# Reading a minibinder's interface with a putative peroxiredoxin

The binder covers a surface of this putative peroxiredoxin built mostly from loops. Prolines, leucines, a tryptophan and a pair of helical alanines supply nonpolar surface, interspersed with threonines, basic side chains and exposed backbone.

Target sequence: MSLKVGDTIPEGSFKYIPYTSELEDSVTTALSTNEWKGKKVVLFSVPGAFTPTCHANHLPGYLQNYDAFKAKGVDVIAVVAANDAFVMSGWGRFEGVKDKILTLTDTDAKWSASLGLDKDLSAAGLGHRTWRFAIVIDDLVVKYIGVEPGPGVTVSGASEVLAKL

Starting binder, 91 residues: PDLDNMSFDEQFQFILERFGLENDPDALEAFLEAMRDFFQEKYGFQVGPEFVEDHKGISPEDLRDLFILFYDIYGPNFFKDLYYFYEERNQ

Structure prediction before any mutation:
């Protein structure tokens, strides 16, 4: 399926660990996309948490622009990757996102694959991975989608998405 | 060649043409074997034994997608390091 502006996002469930001040209080839970009914959501995707590339600025860019997104009425900012929830939680803590950005696991990239936004890197020992993209969602309806046409952060970056709000 | 002054797509196209990857299945297989060896030697990763077989006959479009992800994951020197690794292997 190719997702476009005006489409309703497919239903999905992501695993994550909600932020707590103490790591030992953390528990894995699930988030259904149905929880985004009536909400404005900015969802972006990375091929992997903790990547050593110069593109690690993808998540930091959203964190740096958090207040600007909130001023535009964004209810939820979330990042997805195929890494498990423990890795995603650790990455969120490393980047200092706290409760500002949800760090969501798209297990086996299944949700992203339903959009045609995955790649199977299992032969390279990386498993199924998600592409780099961003989606603005309002009441489950796509208002913007930016899929990276090459390496790096361009159409999916915080500044570009913010300009589309 | 001065890969540092090429865009990603120029570097990718150069690799395809230099090594004949679009039209020669044996050349593609040899390149995939070299890429497997490159990952092991450069990054210390154990690439699965099925890497070559799973990518045998890969289209240029799907190979480009792999390179985008590897470039993003491993950094902007990916093509240059791979190119010179393969060149040295084939001298």
């Amino acid at each position: 399926m190719s997702l476009k502006v005006g489409d309703t996002i497919p239903e999905g469930s992501f695993k994550y660990i909600p932020y707590t001040s103490e790591l030992e209080d953390s528990v894995t839970t699930a988030l259904s996309t149905n929880e985004w009914k009536g909400k404005k959501v900015v969802l972006f995707s990375v091929p992997g948490a903790f990547t050593p590339t110069c593109h690690a600025n993808h998540l930091p860019g959203y964190l740096q622009n958090y207040d600007a997104f909130k001023a535009k009425g964004v209810d939820v900012i979330a990042v997805v990757a195929a890494n498990d929830a423990f890795v995603m939680s650790g990455w969120g803590r490393f980047e200092g996102v706290k409760d500002k950005i949800l760090t969501l696991t798209d297990t086996d990239a299944k949700w992203s694959a339903s959009l045609g936004l995955d790649k199977d890197l299992s032969a390279a020992g990386l498993g199924h991975r998600t592409w780099r993209f961003a989606i603005v969602i309002d009441d489950l309806v796509v208002k913007y989608i930016g899929v990276e046409p090459g390496p790096g952060v361009t159409v999916s970056g915080a500044s570009e998405v913010l300009a589309k709000l | 060649p001065d890969l540092d002054n090429m865009s990603f797509d120029e570097q990718f196209q150069f690799i395809l043409e230099r090594f004949g990857l679009e039209n020669d299945p044996d050349a593609l297989e040899a390149f995939l074997e070299a890429m497997r060896d490159f990952f092991q030697e450069k990054y210390g990763f154990q690439v699965g034994p099925e890497f070559v077989e799973d990518h045998k006959g890969i289209s240029p479009e799907d190979l480009r997608d792999l390179f985008i992800l590897f470039y993003d994951i491993y950094g902007p020197n990916f093509f240059k390091d791979l190119y010179y690794f393969y060149e040295e292997r084939n001298q």

Initially, the binder's fourth helix makes most of the contacts, reaching target Trp131, Arg132 and the loop around Pro151, while its third helix meets target Ala123 and Ala124. All structures and outcomes here are computed predictions, not measurements. Edits are always to the binder, and each variant is compared with the incumbent, the best design so far.

## Phenylalanine 8 to tyrosine, phenylalanine 70 to isoleucine

Changing phenylalanine 8 to tyrosine and phenylalanine 70 to isoleucine neither helps nor hurts predicted binding appreciably. Position 8, in the first helix, still rests on target Pro151, and position 70, in the fourth, on target Ala124. The replacements seem to supply comparable nonpolar surface, and neither is kept.

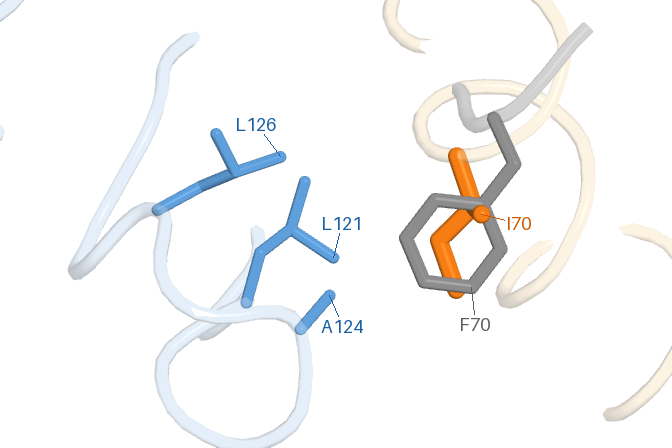
Phenylalanine 70 to isoleucine, with the old side chain gray, the new one orange, and target Leu121, Ala124 and Leu126 blue. These views use one predicted model apiece and draw its polar contacts as dashes; only those that persist from model to model count as bonds in the text.

## Isoleucine 68 to lysine, phenylalanine 70 to methionine

Should the binder carry isoleucine 68 to lysine and phenylalanine 70 to methionine, its predicted affinity falls sharply. Binder Ile68 normally lies against target Trp131, Gly150 and Pro151, and binder Phe70 against Ala124, but the variant cannot be placed reliably. Burying lysine's charge is a plausible cause, though the edits are not separated.

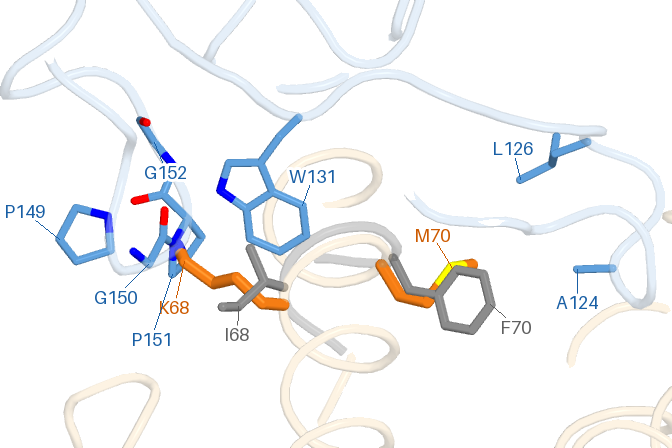
Isoleucine 68 to lysine and phenylalanine 70 to methionine, laid onto the earlier pose beside target Ala124, Trp131 and Pro151.

## Tyrosine 71 to tryptophan, tyrosine 74 to phenylalanine

Editing tyrosine 71 to tryptophan and tyrosine 74 to phenylalanine appears beneficial to modelled binding. On the fourth helix, Trp71 keeps the contact with target Pro151 using a broader ring. Binder Tyr74 only grazes target Thr53 and Leu126, whereas Phe74 settles against Leu126, joined by binder Phe45. Better nonpolar packing may explain the gain, and both edits enter the incumbent.

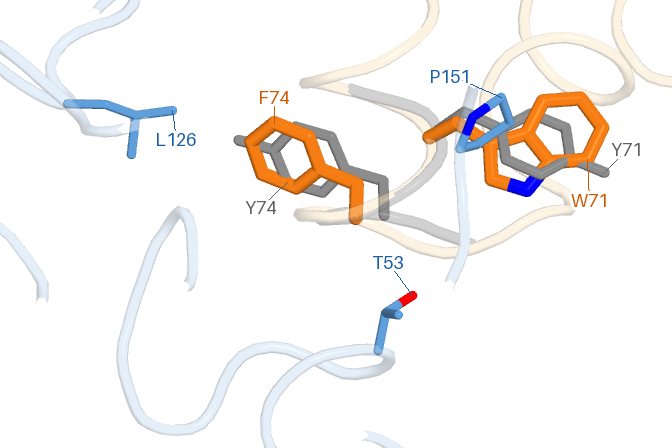
Tyrosine 71 to tryptophan and tyrosine 74 to phenylalanine, with target Thr53, Leu126 and Pro151.

## Isoleucine 68 to tyrosine

With isoleucine 68 to tyrosine, interaction with the target is predicted to be strongly disfavoured. Isoleucine's fit against target Trp131, Gly150 and Pro151 gives way to an uncertain binding mode. The space between the tryptophan and the loop is probably too tight for a long, rigid ring.

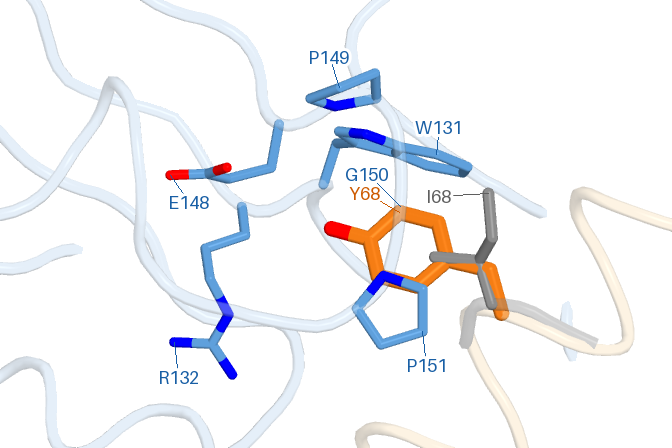
Isoleucine 68 to tyrosine, with target Trp131, Gly150 and Pro151.

## Phenylalanine 45 to aspartate, arginine 64 to lysine

On changing phenylalanine 45 to aspartate and arginine 64 to lysine, the computed interaction suffers. The binder's loop residue Phe45 covers target Ala124, Gly125 and Leu126, and its fourth-helix Arg64 hydrogen bonds to the backbone of target Pro149. Neither replacement holds a lasting contact, although binder Phe39 and Phe70 gain target Ala124 and Leu121, respectively. Either a carboxylate facing nonpolar surface or lysine's shorter reach could be responsible.

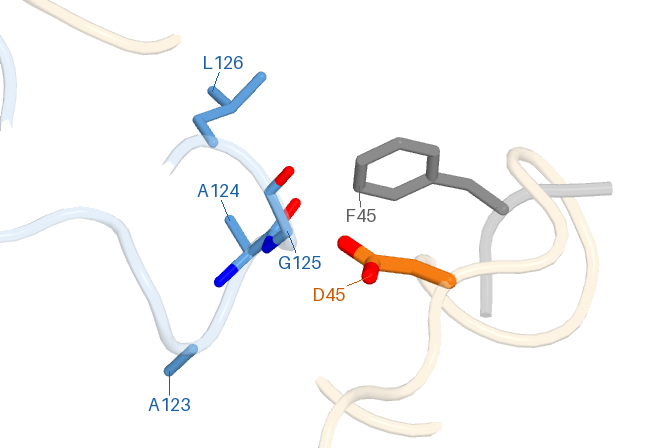
Phenylalanine 45 to aspartate, with target Ala124, Gly125 and Leu126.

## Isoleucine 73 to alanine

Changing isoleucine 73 to alanine hurts predicted binding badly. From the fourth helix, Ile73 reaches target Pro47, Thr51 and Leu126, and without it no dependable complex emerges. Alanine suits a helix well, so the likelier problem is the loss of hydrophobic bulk at the interface.

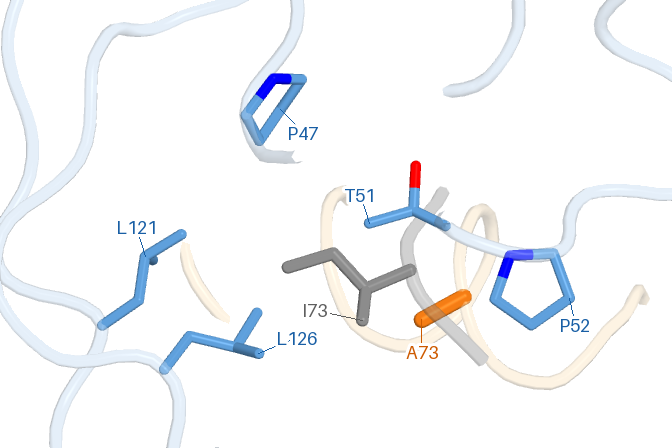
Isoleucine 73 to alanine, with target Pro47, Thr51 and Leu126.

## Aspartate 54 to glutamate

Should the binder carry aspartate 54 to glutamate, its affinity is expected to rise. Asp54, on the third helix, only brushes target Ala123, while glutamate rests against it. The charge is unchanged, so the extra methylene presumably supplies useful reach. This variant becomes the incumbent.

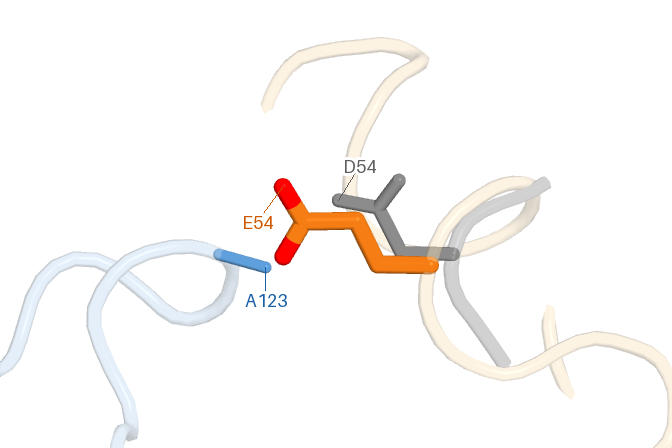
Aspartate 54 to glutamate, with target Ala123.

## Phenylalanine 51 to arginine

Phenylalanine 51 to arginine appears highly detrimental to modelled binding. The third-helix ring covers target Ala123 and Ala124, whereas arginine finds no stable partner on the target. Alanine methyl groups offer a charge no compensation, which may explain the loss. Binder Phe39 picks up Ala124 without rescuing the variant.

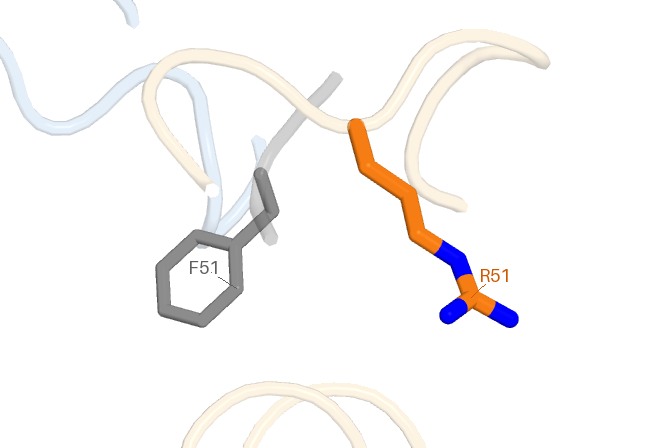
Phenylalanine 51 to arginine, with the old binder laid onto the new pose and no target residue near enough to draw.

## Aspartate 65 to leucine, aspartate 72 to threonine

With aspartate 65 to leucine and aspartate 72 to threonine, the predicted interaction is heavily disfavoured. On the incumbent's fourth helix, Asp65 leans on target Trp131. Binder Asp72 touches target Thr53 and Pro151, forms a salt bridge with Arg132 and hydrogen bonds to the Gly152 backbone. The variant has no trustworthy placement, perhaps through losing those polar links, though either edit could contribute.

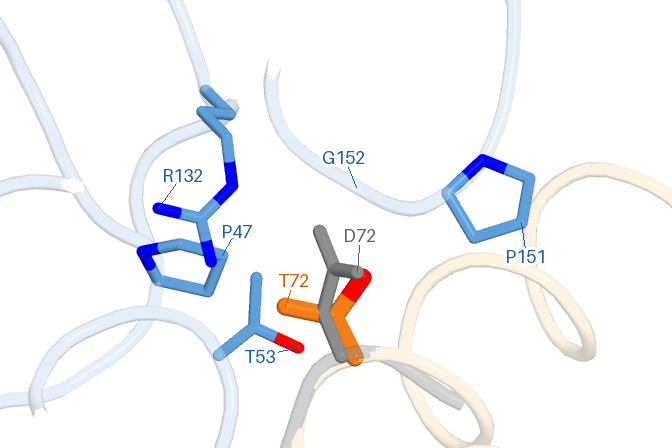
Aspartate 72 to threonine, laid onto the earlier pose beside target Thr53, Arg132, Pro151 and Gly152.

## Phenylalanine 70 to tyrosine, aspartate 72 to valine

When phenylalanine 70 to tyrosine accompanies aspartate 72 to valine, the computed interaction suffers severely, and the binder's position becomes uncertain. Valine cannot reproduce aspartate's bonds to target Arg132 and Gly152. Tyrosine, meanwhile, adds a hydroxyl to a ring that sits among target Leu121, Ala124 and Leu126 in the incumbent. Both mismatches may matter.

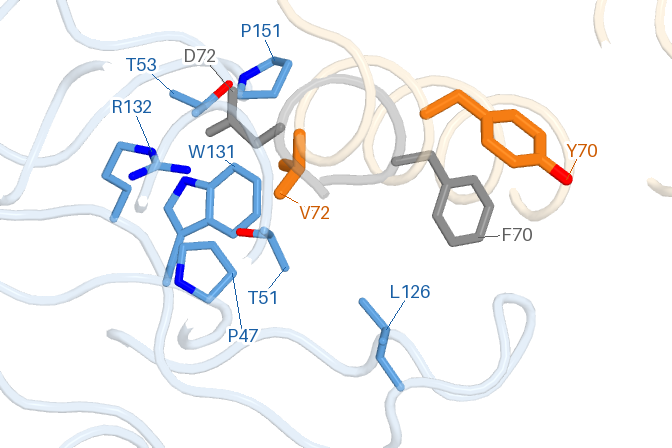
Phenylalanine 70 to tyrosine and aspartate 72 to valine, with target Leu126, Arg132 and Pro151.

## Isoleucine 68 to methionine, leucine 69 to phenylalanine

Changing isoleucine 68 to methionine and leucine 69 to phenylalanine hurts predicted binding. Methionine retains isoleucine's partners. Next along the helix, Phe69 keeps target Pro47, Lys119, Leu121 and Trp131 and adds Arg129 and Thr130. However, binder Asp72 loses target Pro151, and binder Ile73 loses target Pro47, suggesting that added bulk disturbs the following helical turn.

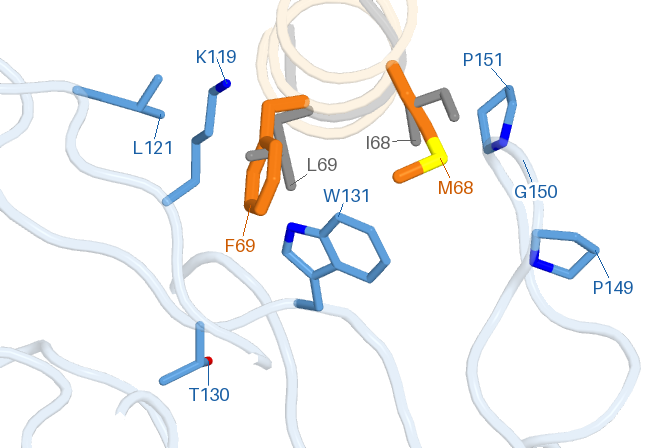
Isoleucine 68 to methionine and leucine 69 to phenylalanine, with target Lys119, Leu121, Trp131 and Pro151.

## Histidine 55 to tryptophan, isoleucine 73 to tryptophan

Should the binder carry histidine 55 to tryptophan and isoleucine 73 to tryptophan, its predicted affinity falls. Its third-helix His55 merely skims target Ala123, while Trp55 engages both Ala123 and Leu121. But Trp73 keeps only target Leu126, giving up Pro47 and Thr51, and binder Phe70 and Phe74 lose target Ala124 and Leu126, respectively. The large rings may crowd their neighbours.

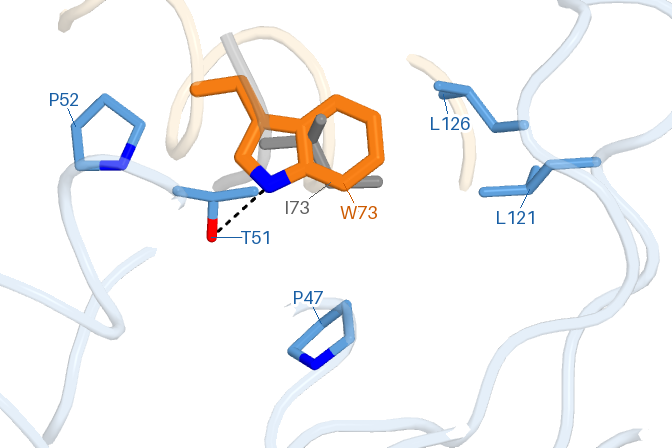
Isoleucine 73 to tryptophan, with target Pro47, Thr51 and Leu126.

## Aspartate 65 to methionine

Aspartate 65 to methionine appears detrimental to computed binding. Both side chains lie against target Trp131, so the contacts do not explain the difference. Aspartate's small size or negative charge may matter here.

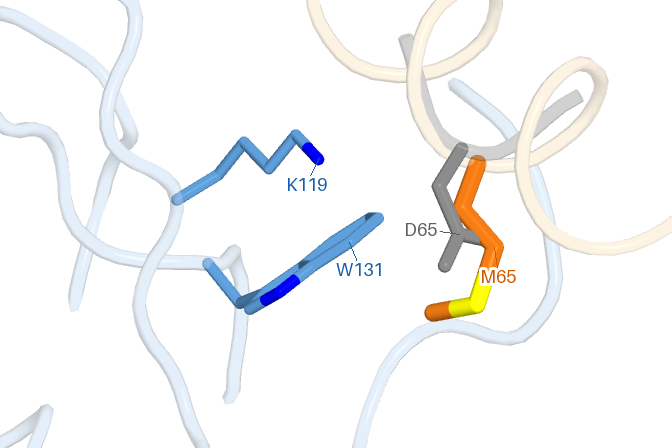
Aspartate 65 to methionine, with target Lys119 and Trp131.

## Aspartate 65 to tryptophan

With aspartate 65 to tryptophan, the modelled interaction is strongly disfavoured. Where aspartate rests on target Trp131, a second indole yields no convincing complex. This is a steeper loss than with methionine, consistent with limited room, although both edits also remove the charge.

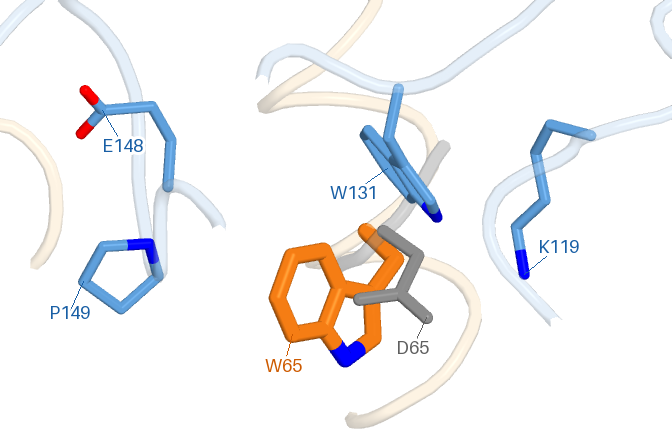
Aspartate 65 to tryptophan, with target Lys119, Trp131, Glu148 and Pro149.

## Phenylalanine 45 to leucine

On changing phenylalanine 45 to leucine, the predicted interaction benefits. Either residue meets target Leu126, and binder Pro76 now reaches target Thr53. Unlike the earlier aspartate, leucine preserves the position's nonpolar character, and its smaller size may let the binder settle more comfortably. The edit is carried forward.

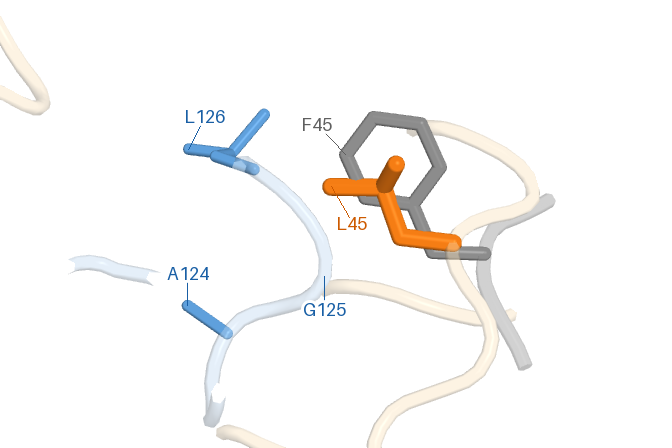
Phenylalanine 45 to leucine, with target Ala124, Gly125 and Leu126.

## Aspartate 72 to methionine

Changing aspartate 72 to methionine greatly hurts predicted binding, leaving no well-defined arrangement of the complex. Methionine is nonpolar enough for target Pro151 but cannot replace the carboxylate's bonds to Arg132 and Gly152. This edit isolates position 72 and, alongside the threonine and valine variants, suggests that those polar links anchor the helix.

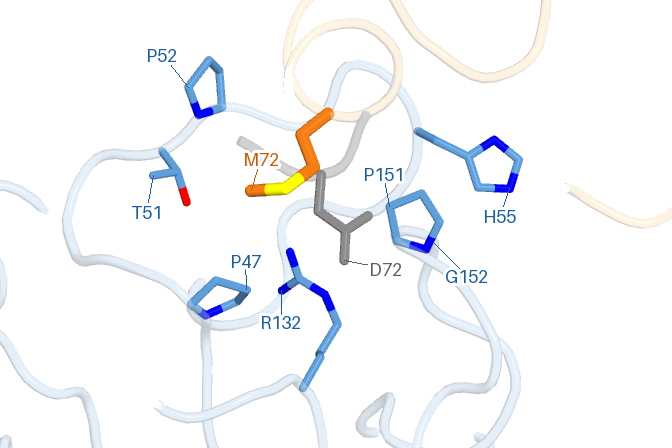
Aspartate 72 to methionine, with target Arg132, Pro151 and Gly152.

## Phenylalanine 39 to leucine

Should the binder carry phenylalanine 39 to leucine, its expected affinity holds roughly steady. Phe39, in the second helix, has no persistent target contact, and leucine only just reaches target Ala124, while binder Phe70 loses target Leu121. The position seems peripheral, and the incumbent stays.

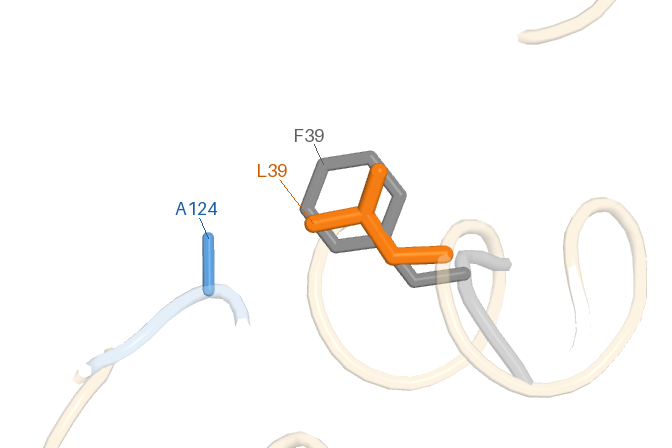
Phenylalanine 39 to leucine, with target Ala124.

## The resulting design and what the target wants

The best design combines tyrosine 71 to tryptophan, tyrosine 74 to phenylalanine, aspartate 54 to glutamate and phenylalanine 45 to leucine. It is predicted to bind far better than the start, with a confidently modelled interface.

Final sequence: PDLDNMSFDEQFQFILERFGLENDPDALEAFLEAMRDFFQEKYGLQVGPEFVEEHKGISPEDLRDLFILFWDIFGPNFFKDLYYFYEERNQ

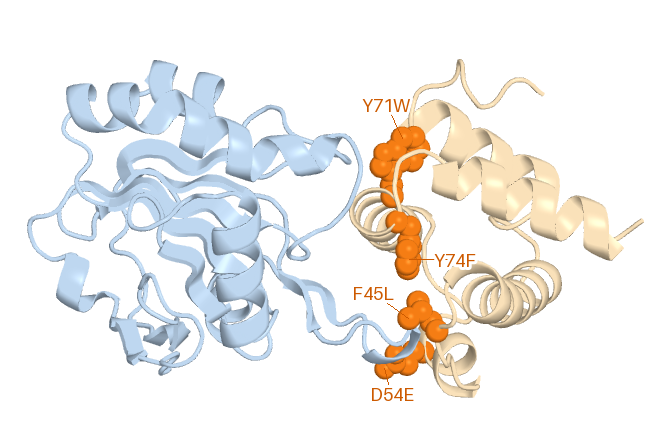
The whole final complex, with the target pale blue, the binder pale orange and side chains that differ from the start as orange spheres.

The predictions favour an interface carried by the binder's fourth helix, with an aspartate at 72 facing target Arg132 and the Gly152 backbone. Around it they prefer medium-sized aliphatic side chains: Ile68 between target Trp131 and Pro151, Ile73 against target Pro47, and probably Leu69, which is varied only in a pair. At 65, beside target Trp131, aspartate outperforms bulkier nonpolar residues. Binder Trp71 and Phe74 are favoured together, over target Pro151 and Leu126, and Arg64 may be worth keeping for its backbone hydrogen bond.

Along the target's stretch from Ala123 to Leu126, the predictions favour nonpolar cover from binder Phe51, Leu45 and a hydrophobic residue at 70, with glutamate's extra reach at 54. They argue against removing the carboxylate at 72, putting charges at the nonpolar contacts, shrinking 73 to alanine, or forcing large rings into 65, 68 and possibly 73. On this surface, a bigger side chain can gain contacts of its own while the design as a whole loses predicted affinity.